The target was a tetratricopeptide repeat protein, possibly just one domain of it, from an unclassified Streptomyces.

Target sequence: TARNSLASSYRQAGRTREAITIEERVVADRERLLGGEHPHTLTARANLATSYWQAGRTEESIDLLEQVAADTERLLGGDHPSTLTARHNLATSYQQAGRTEESIDL

The site was largely helical. Nonpolar Pro39, Leu42, Ala46, Val68, Leu75 and Leu76 lay among polar groups, including Arg30, Thr43, Ser82 and the histidines His38, His40 and His80.

The binder was a nanobody, numbered sequentially here, that began as: QVQLVESGGGLVQAGGSLRLSCAASRSIDNIDFMGWYRQAPGKQRELVADISDFGSTFYADSVKGRFTIARDNAKNTAYLQMNSLKPEDTAVYYCNALLFADGFVELWGQGTQVTVSS

Structure prediction before any mutation:
């Protein structure tokens, strides 16, 4: 949507705080309008997680990525390529944050 | 860059049928969900239907039993068959695709007008 595109532009320009403000609103709106389990709500959370990561808000980013990985598995199944990608990304995030034990469990 | 191209909209009498099509402008692997949203004048955009790459479907209550979504993965194309159309189905219909493995990318079409006259 227009809000999602604007947030991405802010993020690419290094205006991470503006991106986060928009993305938090998108997540809240999609949760209300579509439900927390909806694929578009999941996409919004993933975008917000990216912005949190860029802002150095690593634990908030990982919390969202955990939700994204779990919901991707619920929606698409444990063997689905997208589920495997989501788990890999989460494992990489754990490793970069120094949480190696959680990375191994993935 | 990939774009979604919609077709099949138009003017139809109440009780009639239309079939919307949405095709990706080039081949894309792993489109996880394709779907349709609609927006009537003065209203918020609402989900109509979506379908996963393995055929799992969702329908808004307002269209259940009247609309059917399908996709042809080989053609990266989604179809929305709209039967028993009512004036309240009048809206701009937007195709959507979600690409989870590519960083949770959302693609949107430009929209196609559906007008149902009474």
């Amino acid at each position: 949507t227009a809000r999602n595109s604007l947030a991405s532009s802010y993020r690419q320009a290094g205006r991470t705080r503006e991106a986060i403000t928009i993305e938090e609103r998108v997540v809240a709106d999609r949760e209300r309008l579509l439900g927390g389990e909806h694929p578009h709500t999941l996409t919004a959370r993933a975008n917000l997680a990216t912005s949190y990561w860029q802002a150095g808000r690593t634990e908030e980013s990982i919390d969202l990525l955990e939700q994204v990985a779990a919901d991707t598995e619920r929606l698409l199944g444990g063997d689905h390529p997208s589920t495997l990608t989501a788990r890999h990304n989460l494992a990489t995030s754990y490793q970069q944050a120094g949480r190696t034990e959680e990375s191994i469990d993935l | 860059q990939v774009q979604l191209v919609e077709s099949g909209g138009g003017l139809v009498q109440a009780g009639g049928s239309l079939r919307l099509s949405c095709a990706a402008s080039r081949s894309i692997d792993n489109i996880d969900f394709m779907g349709w949203y609609r927006q009537a004048p003065g209203k918020q955009r609402e989900l109509v239907a979506d379908i996963s790459d393995f055929g799992s479907t969702f329908y808004a209550d307002s269209v259940k039993g009247r609309f059917t979504i399908a996709r042809d993965n080989a053609k990266n194309t989604a179809y929305l068959q709209m039967n028993s159309l009512k004036p309240e189905d009048t809206a701009v219909y937007y195709c959507n695709a979600l690409l989870f493995a590519d960083g949770f990318v959302e693609l949107w079409g430009q929209g196609t007008q559906v007008t149902v006259s009474s």

Its CDR1 and CDR2 covered the target's Leu75, Leu76 and His80, CDR3 ran from Pro39 to Val68 and Arg30, and framework residues met His38 and His40. All structures and effects were computed, with each outcome judged from a predicted interface rather than an assay.

The first mutant, S56K/F104Y, was predicted to improve binding over the start. In CDR3, Tyr104 kept the phenylalanine's packing against the target's Thr43, Ala46 and Val68, while its hydroxyl added a hydrogen bond to Thr72. In CDR2, Lys56 grazed the target's Arg74 and Leu75, where serine had made no steady contact, and nearby Phe58 gained Pro39. Neither mutation was isolated, and both entered the running best.

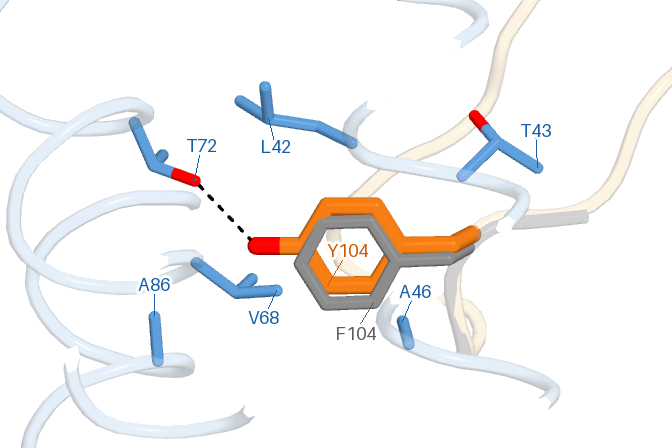
F104Y among the target's Thr43, Ala46, Val68 and Thr72, with the old side chain gray, the new one orange and target residues blue. In every panel, a dashed line is a polar contact in that particular model; the description keeps to bonds found in a majority of the models.

L98G was expected to reduce affinity sharply. This CDR3 leucine had rested on the target's Pro39 and His40, and without it the nanobody could not be placed reliably. Glycine probably left a cavity and loosened the loop.

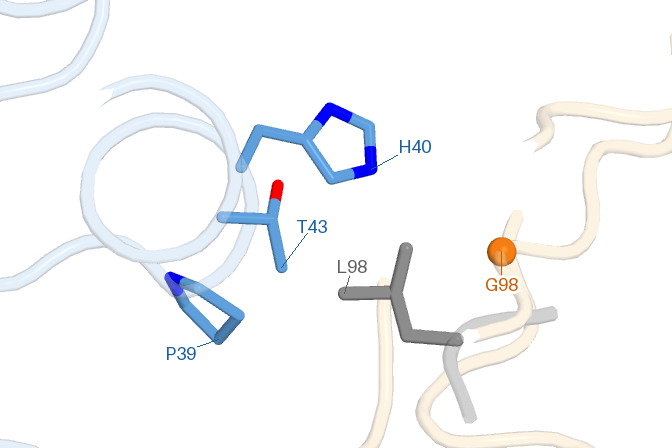
L98G beside the target's Pro39, His40 and Thr43.

N30P left predicted binding essentially unchanged and was not kept. Neither asparagine nor proline at this CDR1 position touched the target consistently, so the stiffer backbone seemed simply to be tolerated.

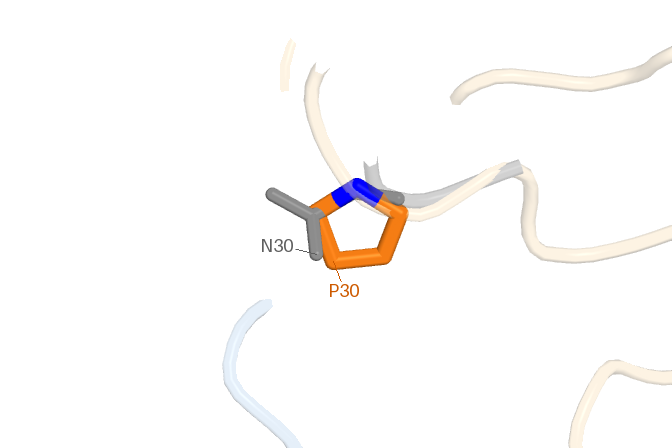
N30P, with no target residue near enough to draw.

F54Y/F100M was predicted to impair binding. In CDR2, Tyr54 stayed on the target's Leu76 and added His80, but in CDR3, Met100 exchanged the ring's contacts with Pro39 and Leu76 for Leu42. The binder's Tyr104 also lost its hydrogen bond. A flexible chain may have filled this nonpolar patch less well, though the tyrosine could also have contributed.

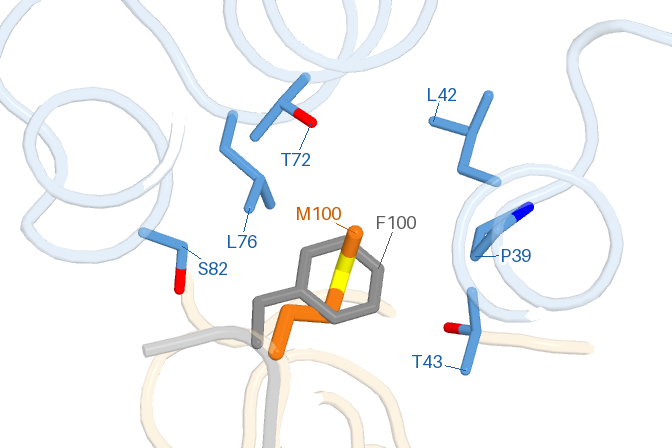
F100M near the target's Pro39, Leu42 and Leu76.

A large drop in affinity was expected for L98H/E106H, which yielded no dependable model of the complex. Histidine replaced the leucine on the target's Pro39 and His40, and also the CDR3 glutamate that had formed a salt bridge with Arg30 and packed on Thr43. Losing either the nonpolar fit or the negative charge could have been responsible.

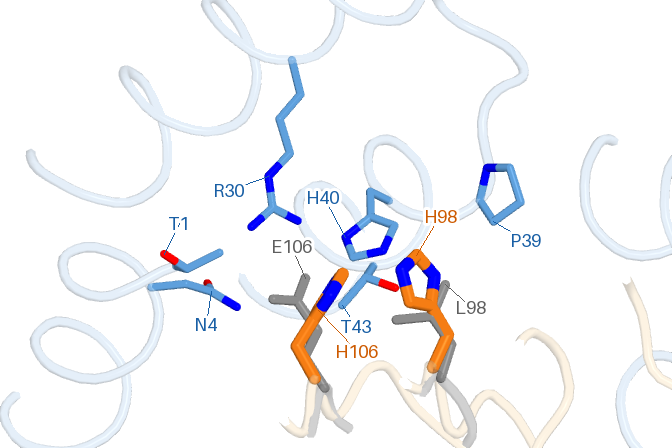
L98H and E106H overlaid on the earlier pose, near the target's Arg30, Pro39, His40 and Thr43.

A101T/E106L was predicted to impair binding severely, and its placement was uncertain. Ala101 in CDR3 had only brushed the target's Ser82 and Thr85, whereas Glu106 had paired with Arg30. Leucine cannot balance an arginine's charge, a plausible cause, although the bulkier threonine was not tested separately.

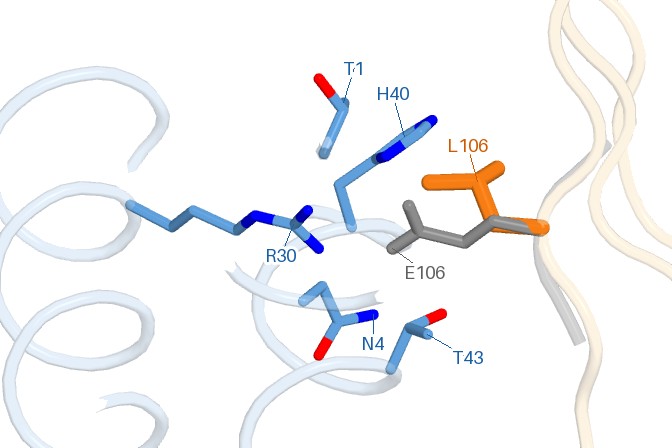
E106L overlaid on the earlier pose, near the target's Arg30, His40 and Thr43.

With Y104N, expected affinity fell steeply and no clear binding mode emerged. Asparagine can form hydrogen bonds, but it was probably too short and polar to replace a ring lying across the target's Thr43, Ala46 and Val68.

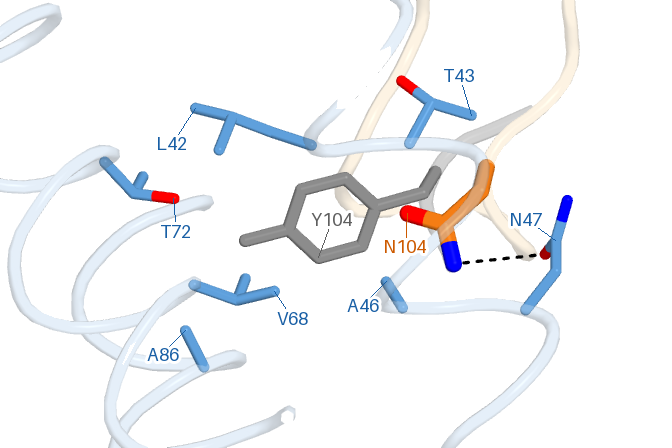
Y104N near the target's Thr43, Ala46, Val68 and Thr72.

A101V was predicted to impair binding. Valine lost alanine's light touch on the target's Ser82 and Thr85. Despite gains in CDR1 and CDR2, the binder's Phe100 left Pro39 and Leu76, and Tyr104 left Val68. The branched side chain may have disturbed how CDR3 presented its rings.

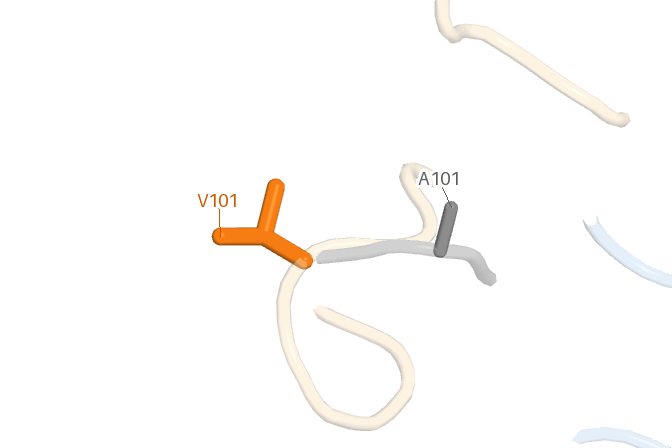
A101V with the old binder overlaid on the new pose and no target residue near enough to draw.

Y104Q was expected to reduce affinity greatly, leaving the complex poorly defined. Glutamine reaches farther than asparagine, yet it too lacks the broad face that tyrosine had laid against the target's Ala46 and Val68.

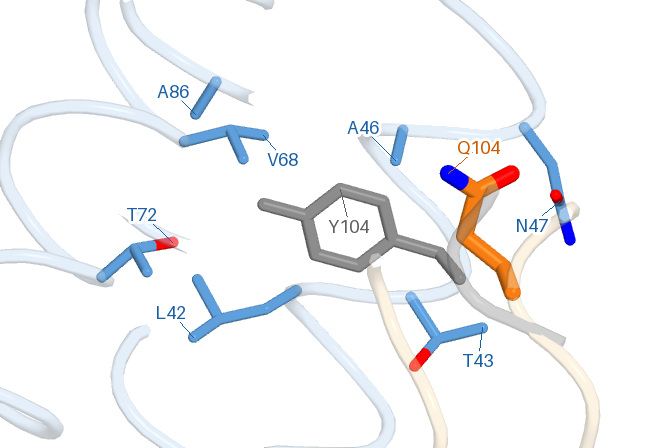
Y104Q near the target's Thr43, Ala46, Val68 and Thr72.

For F100H, the prediction was impaired binding. The more polar ring abandoned the target's Pro39 and Leu76 for Ser82 and Thr85, hydrogen bonding to the serine. The nanobody shifted, its Asp50 losing the bond to His38 and its Tyr104 losing Val68 and Thr72. The new polar contact apparently could not repay those losses.

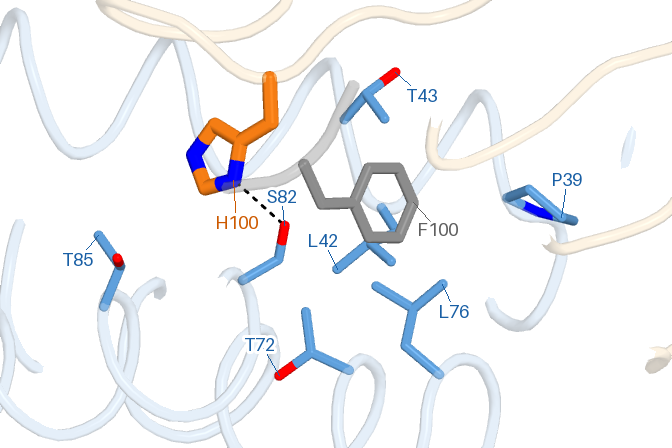
F100H among the target's Pro39, Leu76, Ser82 and Thr85.

F54K/F58V made no appreciable difference to expected affinity and was set aside. Lys54 gave up the target's Leu76 and only skimmed His80, while Val58 lost the ring's packing on Pro39 and Leu75. Both CDR2 rings therefore looked dispensable, unless opposing effects had cancelled.

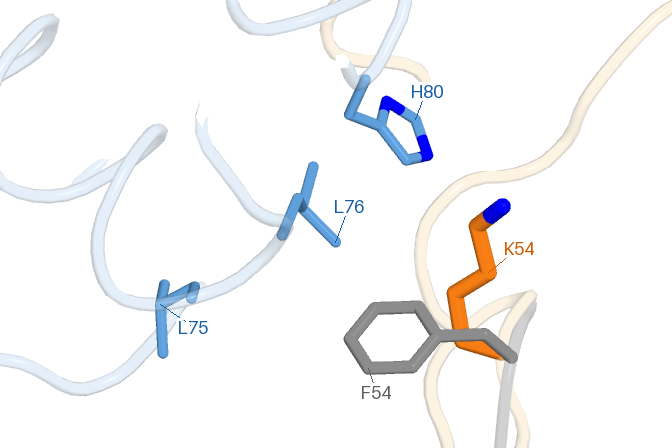
F54K near the target's Leu75, Leu76 and His80.

F58D/E106Y was predicted to impair binding heavily, with no trustworthy pose. It put a charge where the binder's Phe58 had met nonpolar Pro39 and Leu75, and removed the charge facing the target's Arg30. Since Phe58 had seemed replaceable, suspicion fell on losing Glu106, although aspartate could have been harmful in its own right.

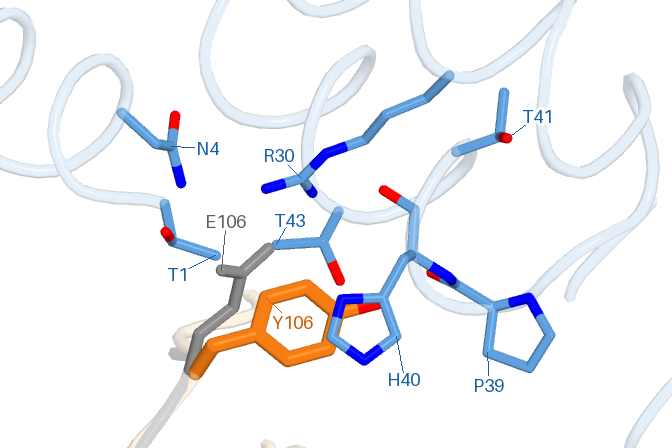
E106Y overlaid on the earlier pose, near the target's Arg30, His40 and Thr43.

Y104L was expected to reduce affinity markedly, and its interface could not be modelled with confidence. Nonpolar character alone was thus insufficient against the target's Thr43, Ala46 and Val68. Together with the asparagine and glutamine mutants, this suggested a need for an aromatic ring's size and flatness.

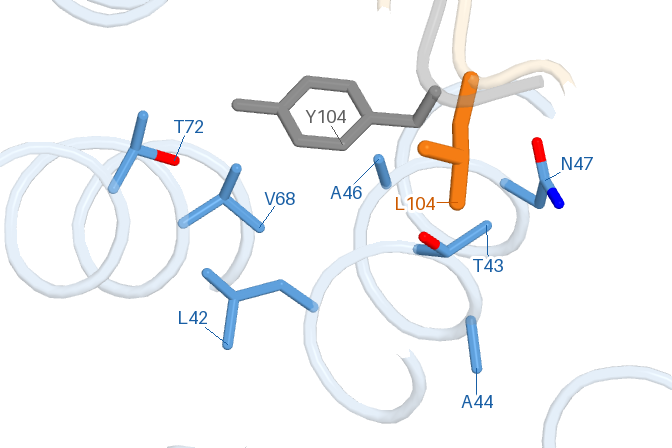
Y104L overlaid on the earlier pose, near the target's Thr43, Ala46 and Val68.

F54V was predicted to improve binding and joined the running best. The smaller valine still packed on the target's Leu76, and the binder's Lys56 settled against Leu75. Phe100 gained Leu42 and Ser82 while releasing Pro39. Less bulk may have let the loops seat better. Tyr104 lost its hydrogen bond to Thr72, so that bond appeared nonessential.

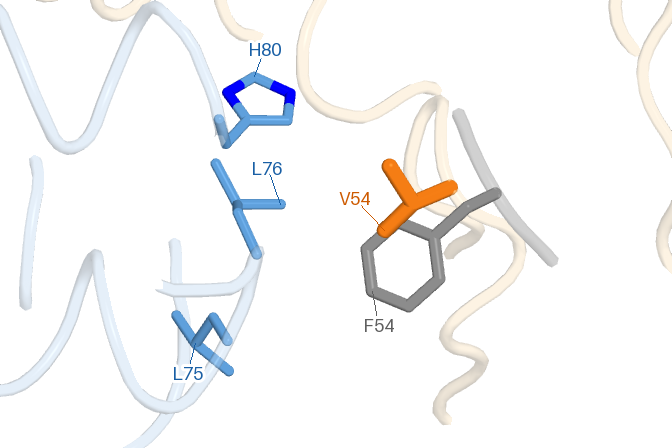
F54V near the target's Leu75, Leu76 and His80.

Predicted binding suffered badly with V54G/L98N, for which no convincing complex was found. Glycine removed the side chain on the target's Leu76, and asparagine put a polar amide against Pro39 and His40. The result fitted the earlier sensitivity of Leu98, though the two mutations could not be separated.

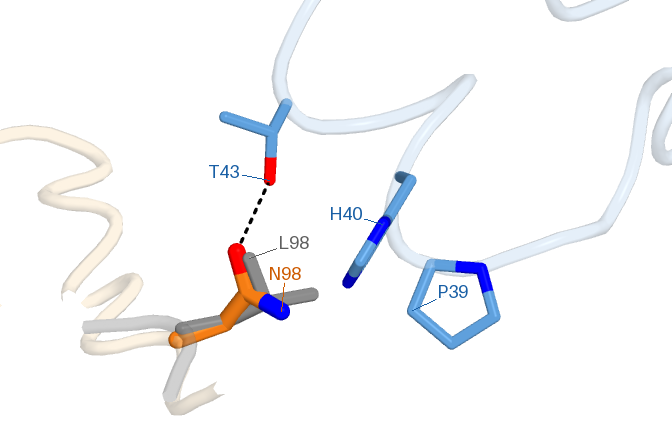
L98N beside the target's Pro39, His40 and Thr43.

F33Y/G103R was expected to reduce affinity. In CDR1, Tyr33 held the target's Pro39 but lost Leu76, and the binder's Phe58 came away from Pro39 and Leu75, despite gains elsewhere. In CDR3, Arg103 only grazed the target's Asn47, as glycine had. The hydroxyl may have suited the nonpolar patch poorly, or the loop may have needed glycine's flexibility.

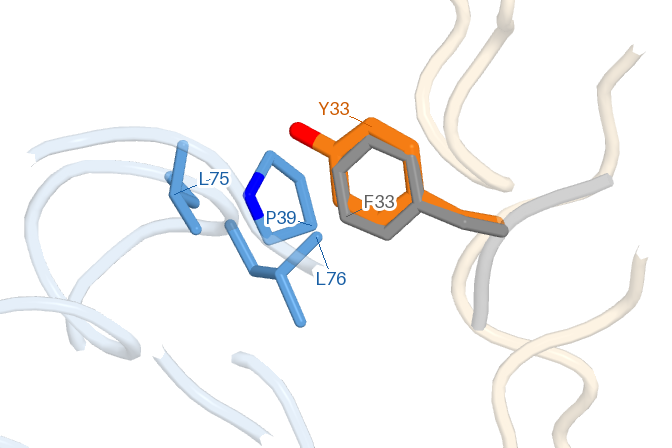
F33Y near the target's Pro39, Leu75 and Leu76.

D32S/D53L was predicted to impair binding substantially and left the nanobody's position unresolved. Asp32 in CDR1 had packed on the target's Leu76 and hydrogen bonded to Ser82, while Asp53 in CDR2 had bonded to His80. Serine has less reach and leucine has no polar group, so this edge probably depended on at least one of the carboxylates.

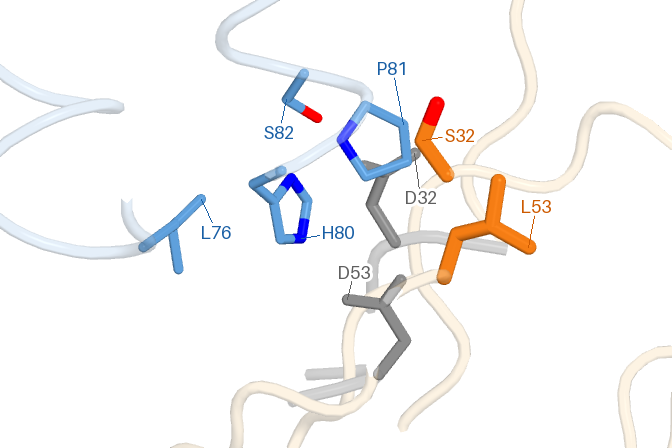
D32S and D53L near the target's Leu76, His80, Pro81 and Ser82.

N30P/N96L was expected to enhance affinity and became the running best. The binder's Pro30, previously out of contact, now packed on the target's His80 and Pro81. In CDR3, Leu96 replaced a hydrogen bond to His40 with packing, Glu106 took up a bond to that histidine, and Leu98 and Phe100 gained Thr43. N30P alone had been neutral on an earlier background, which pointed to Leu96 or the combination without settling the matter.

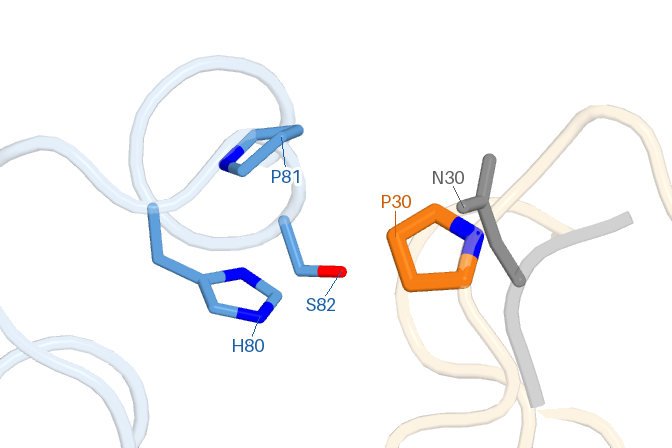
N30P beside the target's His80, Pro81 and Ser82.

D50A/Y104F was predicted to impair binding strongly. Ala50 in CDR2 lost the aspartate's hydrogen bond to the target's His38. Phe104 kept Thr43, Ala46 and Val68 but lost Leu42, and the binder's Pro30 slipped off His80. Because phenylalanine had served at 104 in the starting design, losing Asp50 seemed the likelier cause, though it was not isolated.

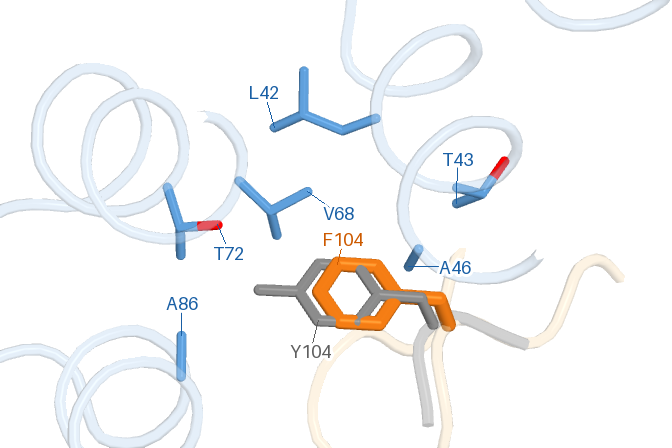
Y104F among the target's Leu42, Thr43, Ala46 and Val68.

The best design overall carried N30P/F54V/S56K/N96L/F104Y. It was predicted to bind far better than the start, with moderate confidence in the modelled interface.

Final sequence: QVQLVESGGGLVQAGGSLRLSCAASRSIDPIDFMGWYRQAPGKQRELVADISDVGKTFYADSVKGRFTIARDNAKNTAYLQMNSLKPEDTAVYYCLALLFADGYVELWGQGTQVTVSS

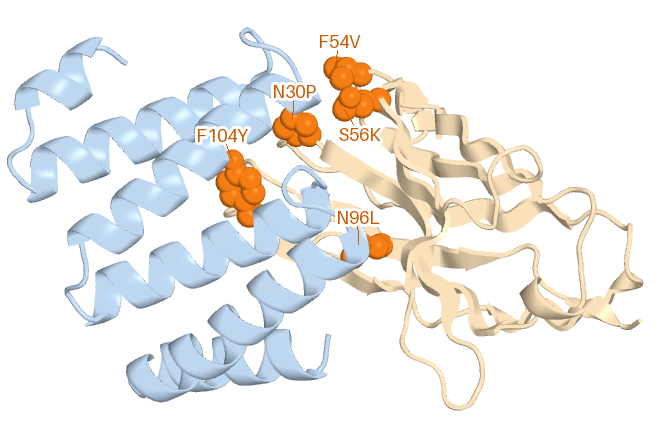
The final complex, with the target pale blue, the binder pale orange and side chains that differ from the start as orange spheres.

The predictions favored a nonpolar CDR3 core: leucine at 98 on the target's Pro39 and His40, phenylalanine at 100 between Leu42 and Leu76, and an aromatic ring at 104 over Thr43, Ala46 and Val68. Beside it, they favored a small alanine at 101 and a compact valine at 54 against Leu76. The binder's Pro30, Lys56 and Leu96 were supported only in combinations.

Around that core, the best models kept the binder's acids facing polar target groups: Glu106 with Arg30, Asp50 with His38, Asp53 with His80 and Asp32 with Ser82. Every mutant that removed any of these fared much worse, though each carried more than one mutation. The changes to avoid were stripping those acids, shrinking Leu98 or making it polar, replacing the ring at 104 with a nonaromatic chain, and trading nonpolar packing at 100 for a hydrogen bond.